# A minibinder against glycyl-tRNA synthetase subunit alpha

A phenylalanine in one of the target's loops offered a binder two holds: its ring and its backbone. The target was glycyl-tRNA synthetase subunit alpha from Bacteroidota, possibly a single domain of it, and the binder was a helical protein of 92 residues.

Target sequence: MKKIIYLLLLITGSISAQTLHIYGGKDHDVYLGCLNCDNYNSDSVWNEYGKYGNSYNSNSIWNEYGNYGGGYSDTSPWNRYANNPPVIVDKQGNFYGYFTINEYKDKRANFDLALYLYEYYDMIRKDVGEWYKKIFD

Starting binder: MSEKNEFLIEKIERLIAAGGKLSAEEREEFRKEARPLYKKYNVTLDDGEEAIDYLREHSGDLTEEEWEKADNFFFGTIVILSSERKKERAAQ

The two are predicted to dock like this:
């Protein structure tokens, strides 16, 4: 009985530490990285040398000239008028909403980290490493 | 009503009947059952939104909290299965 209760508490604690994953493109099947992973993780948007955190990579939300980071791209979180912005899910299949500065998008993600990024994305993409420290240290 | 919409409505109704109380194992079982049909119909988030809108207009029995729980897992499932389909195509 005590061991079973202890195990259930550990499972509950692990569930509360869910990683958040971004999927983009018109069909929302393009992986764009992990939003709250540490900056050494290869999936992290905060790994400024990685596939999803380098502002020159095609699948980076920080690439202001790309499909997933451009201010006029219909698949970018940073287009105020986008119809097909990215979405956020966790590994358990929970939907956290559309990741977008389009304030009129139905089911827009509104958790604290998302709201912070909507405000500061233009500064963040200029120095991803420094902003990781500001947000997560 | 299309076969895709009928299928999606049936899946949403099953989630509503479960009351949003699916364990991790039950969630995976649901996705296992849904996977071949989501692939067959190439289900997108837009398809899911259309099905949810239809049910909201034709069903009035659920609270907004109950709808939100069903919606979140339903839409999350669409995203996960869409990602799996893309990975499968890329591996071939």
């Amino acid at each position: 009985m005590k061991k079973i209760i202890y195990l259930l508490l550990l499972i509950t604690g692990s569930i509360s530490a869910q990683t958040l994953h971004i999927y983009g493109g018109k069909d929302h099947d393009v992986y764009l990285g992990c939003l709250n992973c540490d900056n050494y993780n290869s999936d992290s948007v905060w790994n400024e040398y990685g596939k999803y955190g380098n502002s020159y990579n095609s699948n980076s939300i920080w690439n202001e000239y790309g499909n997933y980071g451009g201010g006029y791209s219909d698949t970018s979180p940073w287009n105020r008028y986008a119809n097909n912005p990215p979405v956020i899910v966790d590994k358990q299949g929970n939907f956290y909403g559309y990741f977008t500065i389009n304030e009129y998008k139905d089911k827009r993600a509104n958790f604290d980290l998302a709201l912070y990024l909507y405000e500061y994305y233009d500064m963040i993409r200029k120095d991803v490493g420094e902003w990781y420290k500001k947000i997560f240290d | 009503m299309s076969e895709k919409n009928e299928f999606l409505i049936e899946k949403i109704e099953r989630l509503i009947a479960a009351g949003g109380k699916l364990s991790a194992e039950e969630r995976e079982e649901f996705r296992k059952e849904a996977r071949p049909l989501y692939k067959k119909y190439n289900v997108t988030l837009d398809d899911g939104e259309e099905a949810i809108d239809y049910l909201r207009e034709h069903s009035g029995d659920l609270t907004e909290e109950e709808w939100e729980k069903a919606d979140n897992f339903f839409f999350g499932t669409i995203v996960i299965l869409s990602s799996e389909r893309k990975k499968e195509r890329a591996a071939q």

All structures and outcomes here came from computation, and none was measured. Each candidate was made by changing the incumbent, the best binder so far, and was compared with it.

At the start, the binder's fourth helix supplied most of the interface, including a backbone hydrogen bond from N72 to that phenylalanine, target F95, and a salt bridge from D71 to target K107. The second and third helices supplied the rest.

## F73->V/G76->F

After F73->V/G76->F, the binder was predicted to bind far more loosely. On the fourth helix, F73 had grazed target Q92 and G93, and G76 lay just against target V89, G93 and F95. The candidate could not be placed reliably, perhaps because a ring had no room where glycine had been.

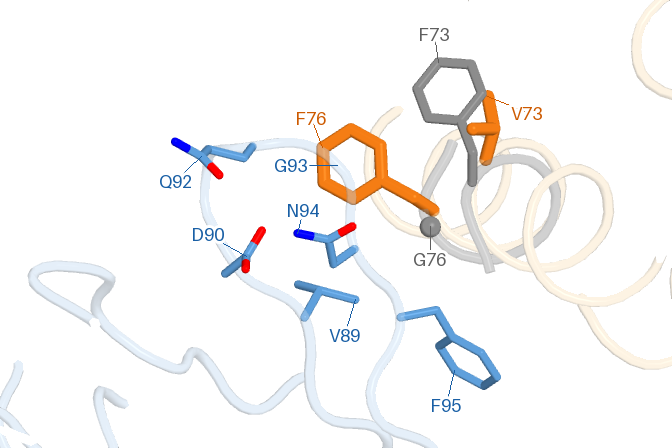
F73->V/G76->F near target V89, G93 and F95, with old side chains gray, new ones orange and target residues blue. Each close-up shows one of several predicted models, with close polar atoms joined by dashes; the text follows the consensus of the predictions, so the two can differ.

## R27->S/K86->Q

The computed outcome for R27->S/K86->Q was a large loss. R27, on the second helix, had hydrogen-bonded to target N94, while K86, on the fourth, had formed a salt bridge with target D29. Serine lacks arginine's reach and glutamine lacks lysine's charge, and either might explain why no convincing complex emerged.

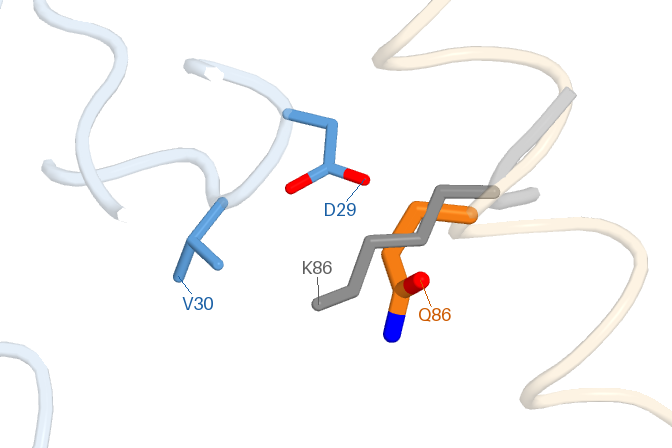
K86->Q beside target D29 and V30.

## F73->W/R89->H

The F73->W/R89->H variant looked, in prediction, like a much worse binder than the incumbent. Its position on the target was uncertain. Tryptophan added bulk beside target Q92 and G93, and the mostly neutral histidine was probably a poor substitute in R89's salt bridge to target D29.

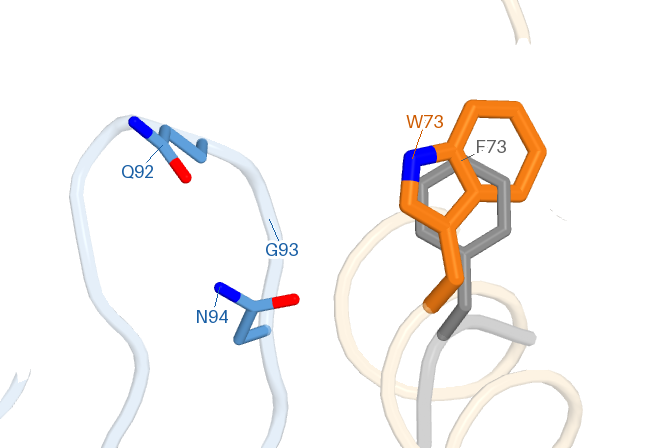
F73->W beside target Q92, G93 and N94.

## R27->N/L45->Y

After R27->N/L45->Y, predicted binding was far weaker. L45, on the third helix, had nestled against target H28, V87 and Y98. Tyrosine may have crowded them, or asparagine may have fallen short of target N94; without a trustworthy model, I could not tell.

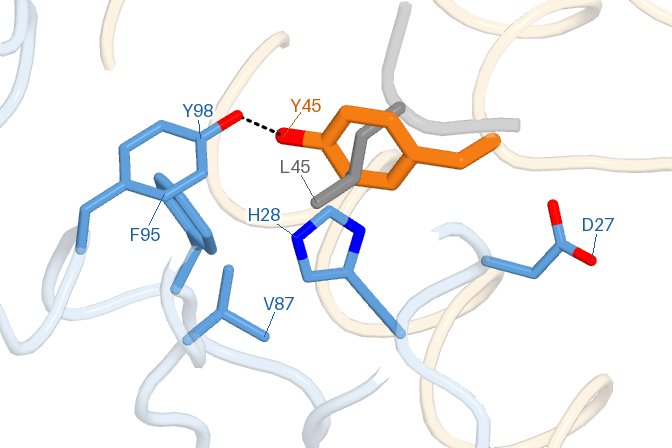
L45->Y among target H28, V87 and Y98.

## R27->H/L45->I

For R27->H/L45->I, the modelled outcome was a loss, again with no settled binding mode. Isoleucine kept leucine's hydrophobicity but branches nearer the backbone, and histidine could hardly match arginine's reach toward target N94.

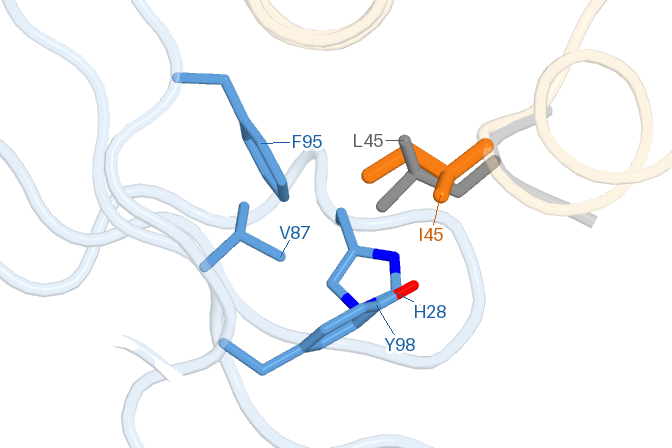
L45->I among target H28, V87 and Y98.

## E49->W/G76->F/K86->H

The E49->W/G76->F/K86->H variant was predicted to be a much poorer binder, and it found no dependable placement. It gave up the third-helix glutamate that hydrogen-bonded to target Y98 and the lysine paired with target D29, besides putting a ring at the close approach of G76.

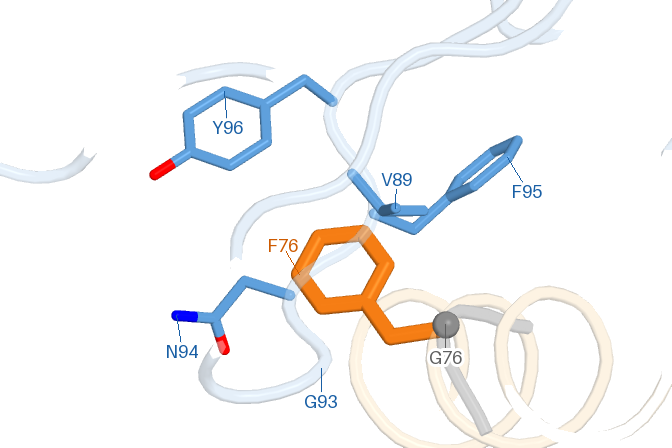
G76->F, laid onto the incumbent's pose, near target V89, G93 and F95.

## F75->I/V79->D

After F75->I/V79->D, the binder was expected to hold far less tightly. Midway along the fourth helix, F75 had rested against target F95 and K107, and V79 against target Y23, V87 and V89. No credible complex formed. Burying a carboxylate in that hydrophobic patch was probably costly, though the lost ring may also have mattered.

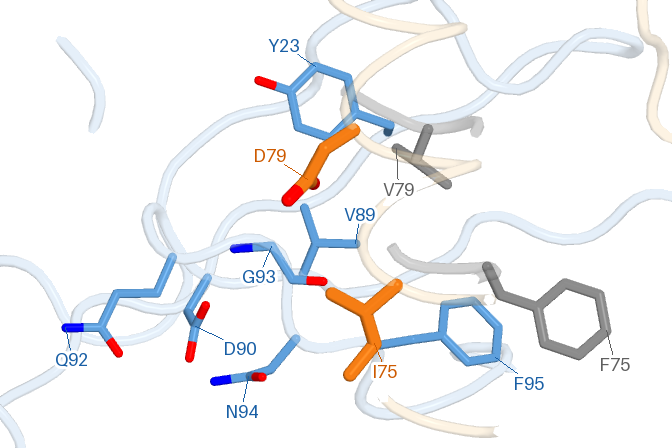
F75->I/V79->D, laid onto the incumbent's pose, near target Y23, V89 and F95.

## L37->I/S59->P/K86->R

The predicted result of L37->I/S59->P/K86->R was a heavy loss, with the pose left in doubt. Neither L37, on the second helix, nor S59, in a loop, had steadily touched the target, and arginine kept the charge facing target D29. The contacts did not explain this; proline may have strained the loop.

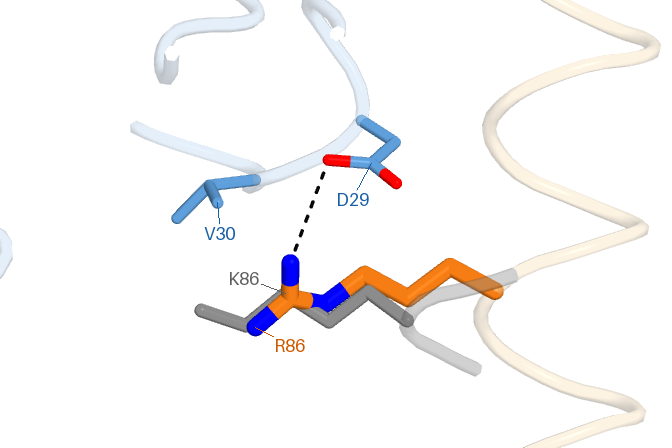
K86->R beside target D29 and V30.

## V79->A/I80->A

The V79->A/I80->A variant looked far weaker in the calculations and could not be docked with confidence. Alanines likely left gaps where V79 had met the target's hydrophobic strand residues and I80 had covered target G93.

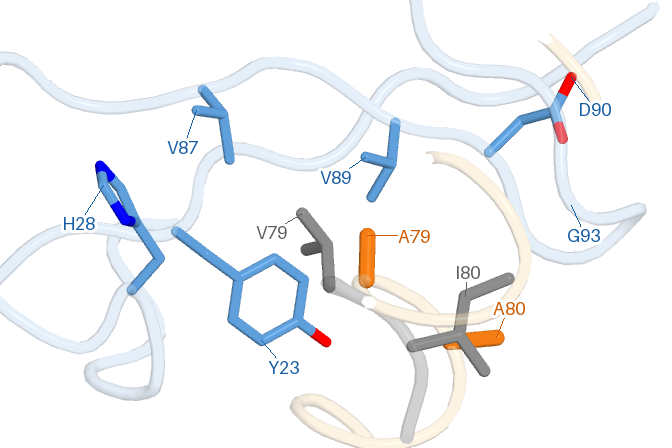
V79->A/I80->A facing target Y23, V87, V89 and G93.

## T44->K/G76->F/R89->N

After T44->K/G76->F/R89->N, modelled binding fell sharply and no clear pose remained. T44, in a loop, had only brushed target D27, and asparagine could not keep R89's charge pairing with target D29. G76->F had now accompanied a large loss each time, suggesting crowding, though it was never tested alone.

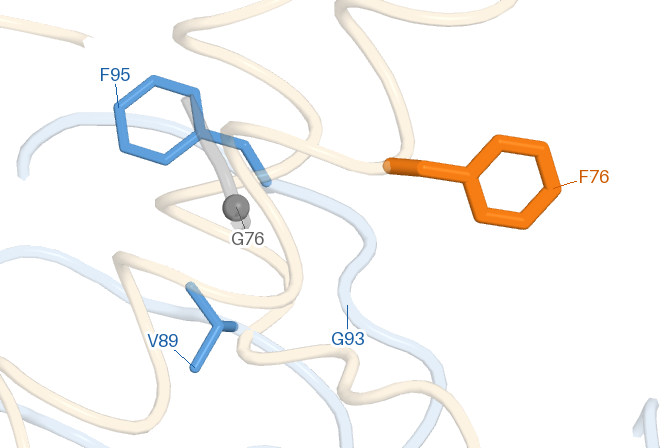
G76->F, laid onto the incumbent's pose, near target V89, G93 and F95.

## R27->I/R31->P

The computed outcome for R27->I/R31->P was a loss. These second-helix arginines had hydrogen-bonded to target N94 and the backbone of target Q92, respectively. I27 merely skimmed Q92, and P31, a likely helix breaker, made no lasting contact. The binder shifted, bringing N72 against target F95 but drawing L45 off target V87 and Y98, as though the arginines had helped set its orientation.

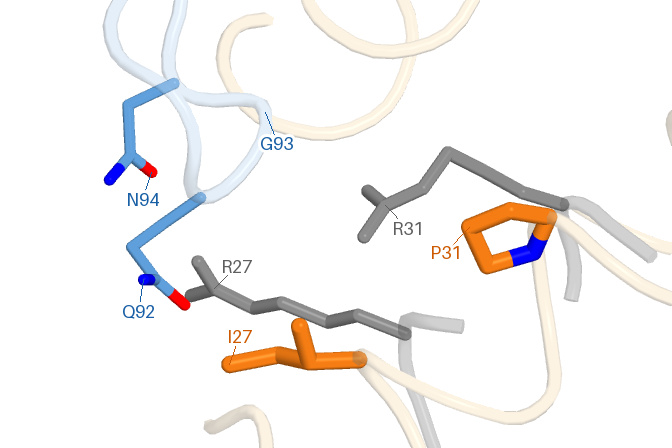
R27->I/R31->P near target Q92, G93 and N94.

## L37->I/L62->F/W67->F

The L37->I/L62->F/W67->F variant looked, in prediction, like a far better binder, and it became the incumbent. These positions, on the second helix, a loop and the fourth helix, had no steady target contact before or after. N72 gained packing against target F95, which hardly explained so large an effect. The helices may have fitted together better, but no single change could be credited.

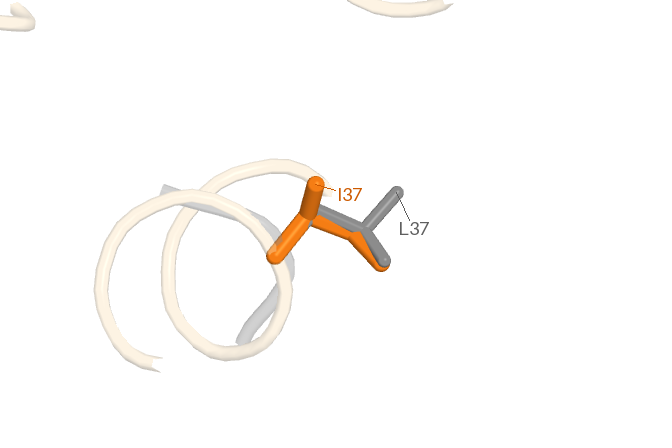
L37->I, with no target residue close enough to draw.

## A24->E/E66->D

After A24->E/E66->D, the binder was predicted to bind tighter, and these changes too were carried forward. On the second helix, E24 just reached target Q92, which alanine had not, while position 66, on the fourth, stayed clear of the target. N72 lost its new packing against target F95, so the contacts left the gain largely unexplained.

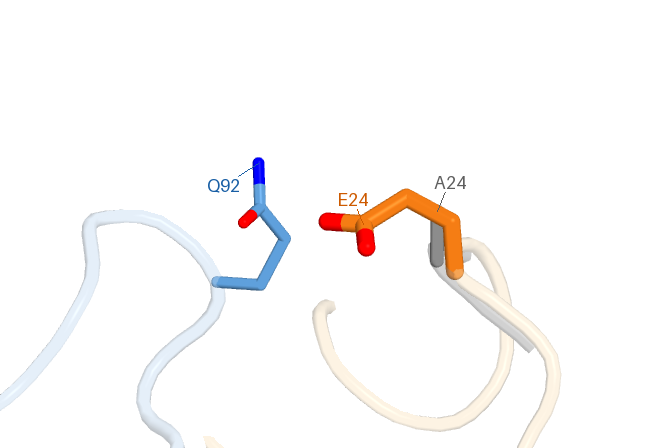
A24->E beside target Q92.

## L45->S/F75->M/S83->T

For L45->S/F75->M/S83->T, the predicted outcome was a large loss. S45 only grazed target H28 and Y98, where leucine had sat snugly, and M75 kept target F95 but lost target K107. T83 added target D29 to serine's contact with target Y23.

Elsewhere, R31 lost its hydrogen bond, V79 left target V87 and I80 left target G93. New contacts, including a salt bridge from E49 to target K107 and a hydrogen bond from S82 to the backbone of target D27, apparently could not make up for the thinner hydrophobic packing.

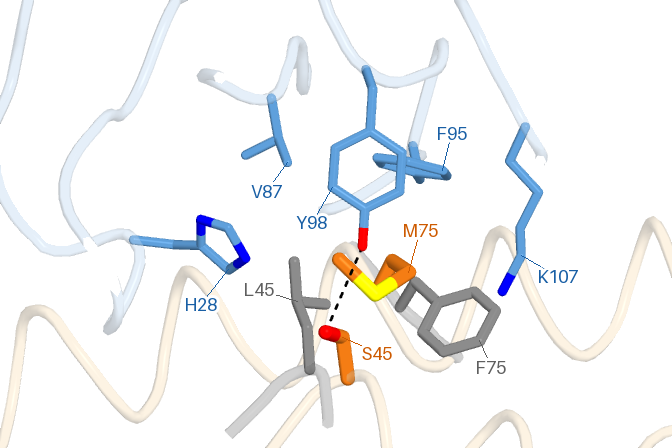
L45->S/F75->M near target H28, F95, Y98 and K107.

## F73->L/I80->A

The F73->L/I80->A variant was computed to be a much worse binder. L73 lightly touched target G93 and N94 instead of Q92 and G93, and A80 lost isoleucine's contact with G93. N72 settled against target N94, but R31 let go of the target Q92 backbone. A glycine leaves its backbone exposed, and covering it probably took a larger side chain than alanine.

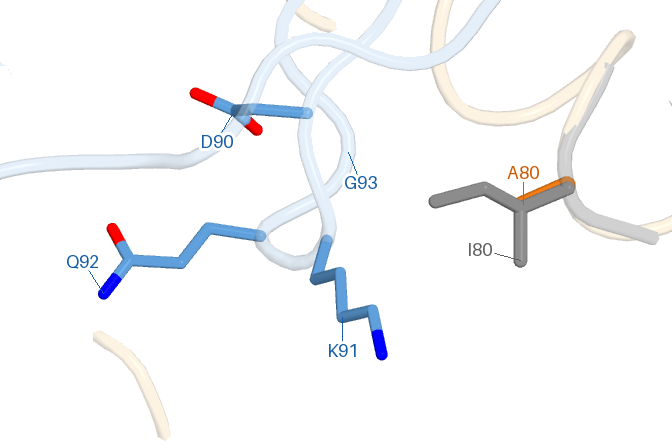
I80->A beside the target loop from D90 to G93.

## P36->A/E68->D

After P36->A/E68->D, predicted binding was far looser, and the complex could not be modelled reliably. Neither P36, on the second helix, nor E68, on the fourth, had a steady target contact, so the interface offered no explanation. Either change might have altered the shape of a helix.

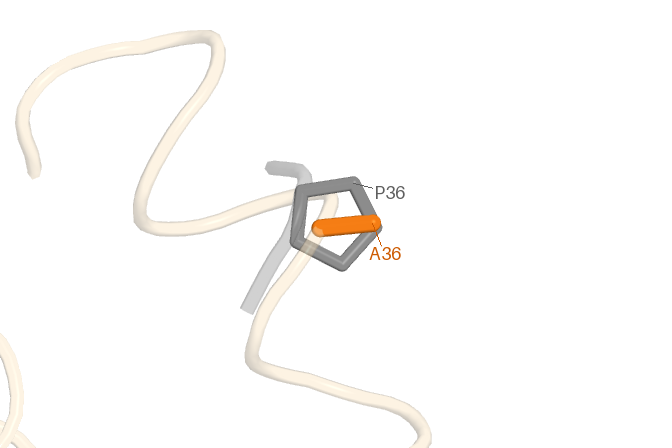
P36->A, laid onto the incumbent's pose, with no target residue close enough to draw.

## G48->V/V79->P/K86->R

The modelled outcome for G48->V/V79->P/K86->R was a loss. Position 48, on the third helix, remained out of contact. R86 formed a salt bridge with target D29, which the incumbent's lysine by now only rested against, and also reached target V30. P79 kept target Y23 and V87 but lost V89.

Proline may have distorted the fourth helix, since N72 lost its backbone bond to target F95 and I80 moved from target G93 to Y23. L45 also left target Y98, while F75 reached it and N42 hydrogen-bonded to target D27.

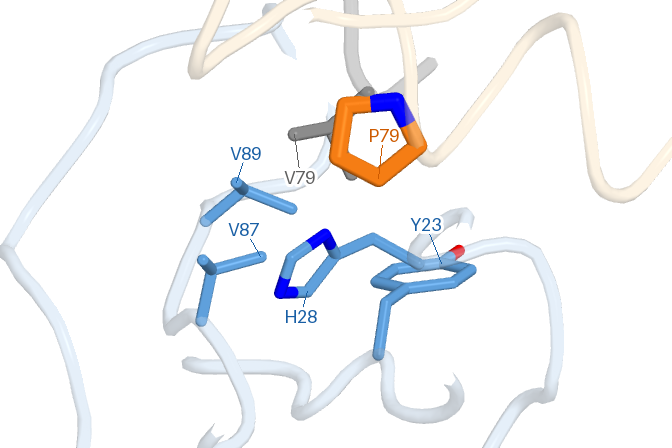
V79->P facing target Y23, H28, V87 and V89.

## The final design

The best design combined L37->I/L62->F/W67->F with A24->E/E66->D. It had a confidently modelled interface and was predicted to bind far better than the starting binder.

Final binder: MSEKNEFLIEKIERLIAAGGKLSEEEREEFRKEARPIYKKYNVTLDDGEEAIDYLREHSGDFTEEDFEKADNFFFGTIVILSSERKKERAAQ

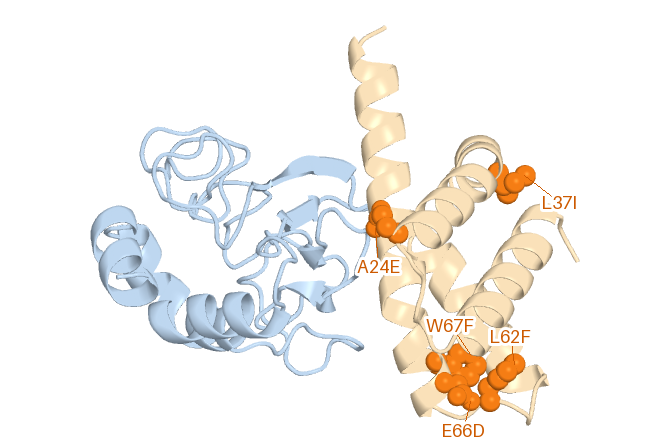
The final complex, with the target pale blue, the binder pale orange and side chains that differ from the start as orange spheres.

## What this target wanted

The predictions favored a hydrophobic center: binder V79 on target Y23, V87 and V89, the F75 ring on target F95 and K107, leucine at 45 on target H28 and Y98, and a bulky I80 over target G93. Around it, they favored long hydrogen-bond donors at binder 27 and 31 for target Q92 and N94, and an undistorted helix presenting the N72 backbone to target F95. The best design also kept acidic E49 and D71 for target Y98 and K107, a small S83 against target Y23, and K86 beside target D29, although its model lacked the starting salt bridges to D29.

Since changes always came in groups, the cautions were inferences: avoid a large ring at binder 76, charge at 79, proline at 31 or 79, and smaller side chains in the hydrophobic center. The predicted gains came from leaving the main contact residues intact and changing positions behind or beside them, though even there some changes were costly.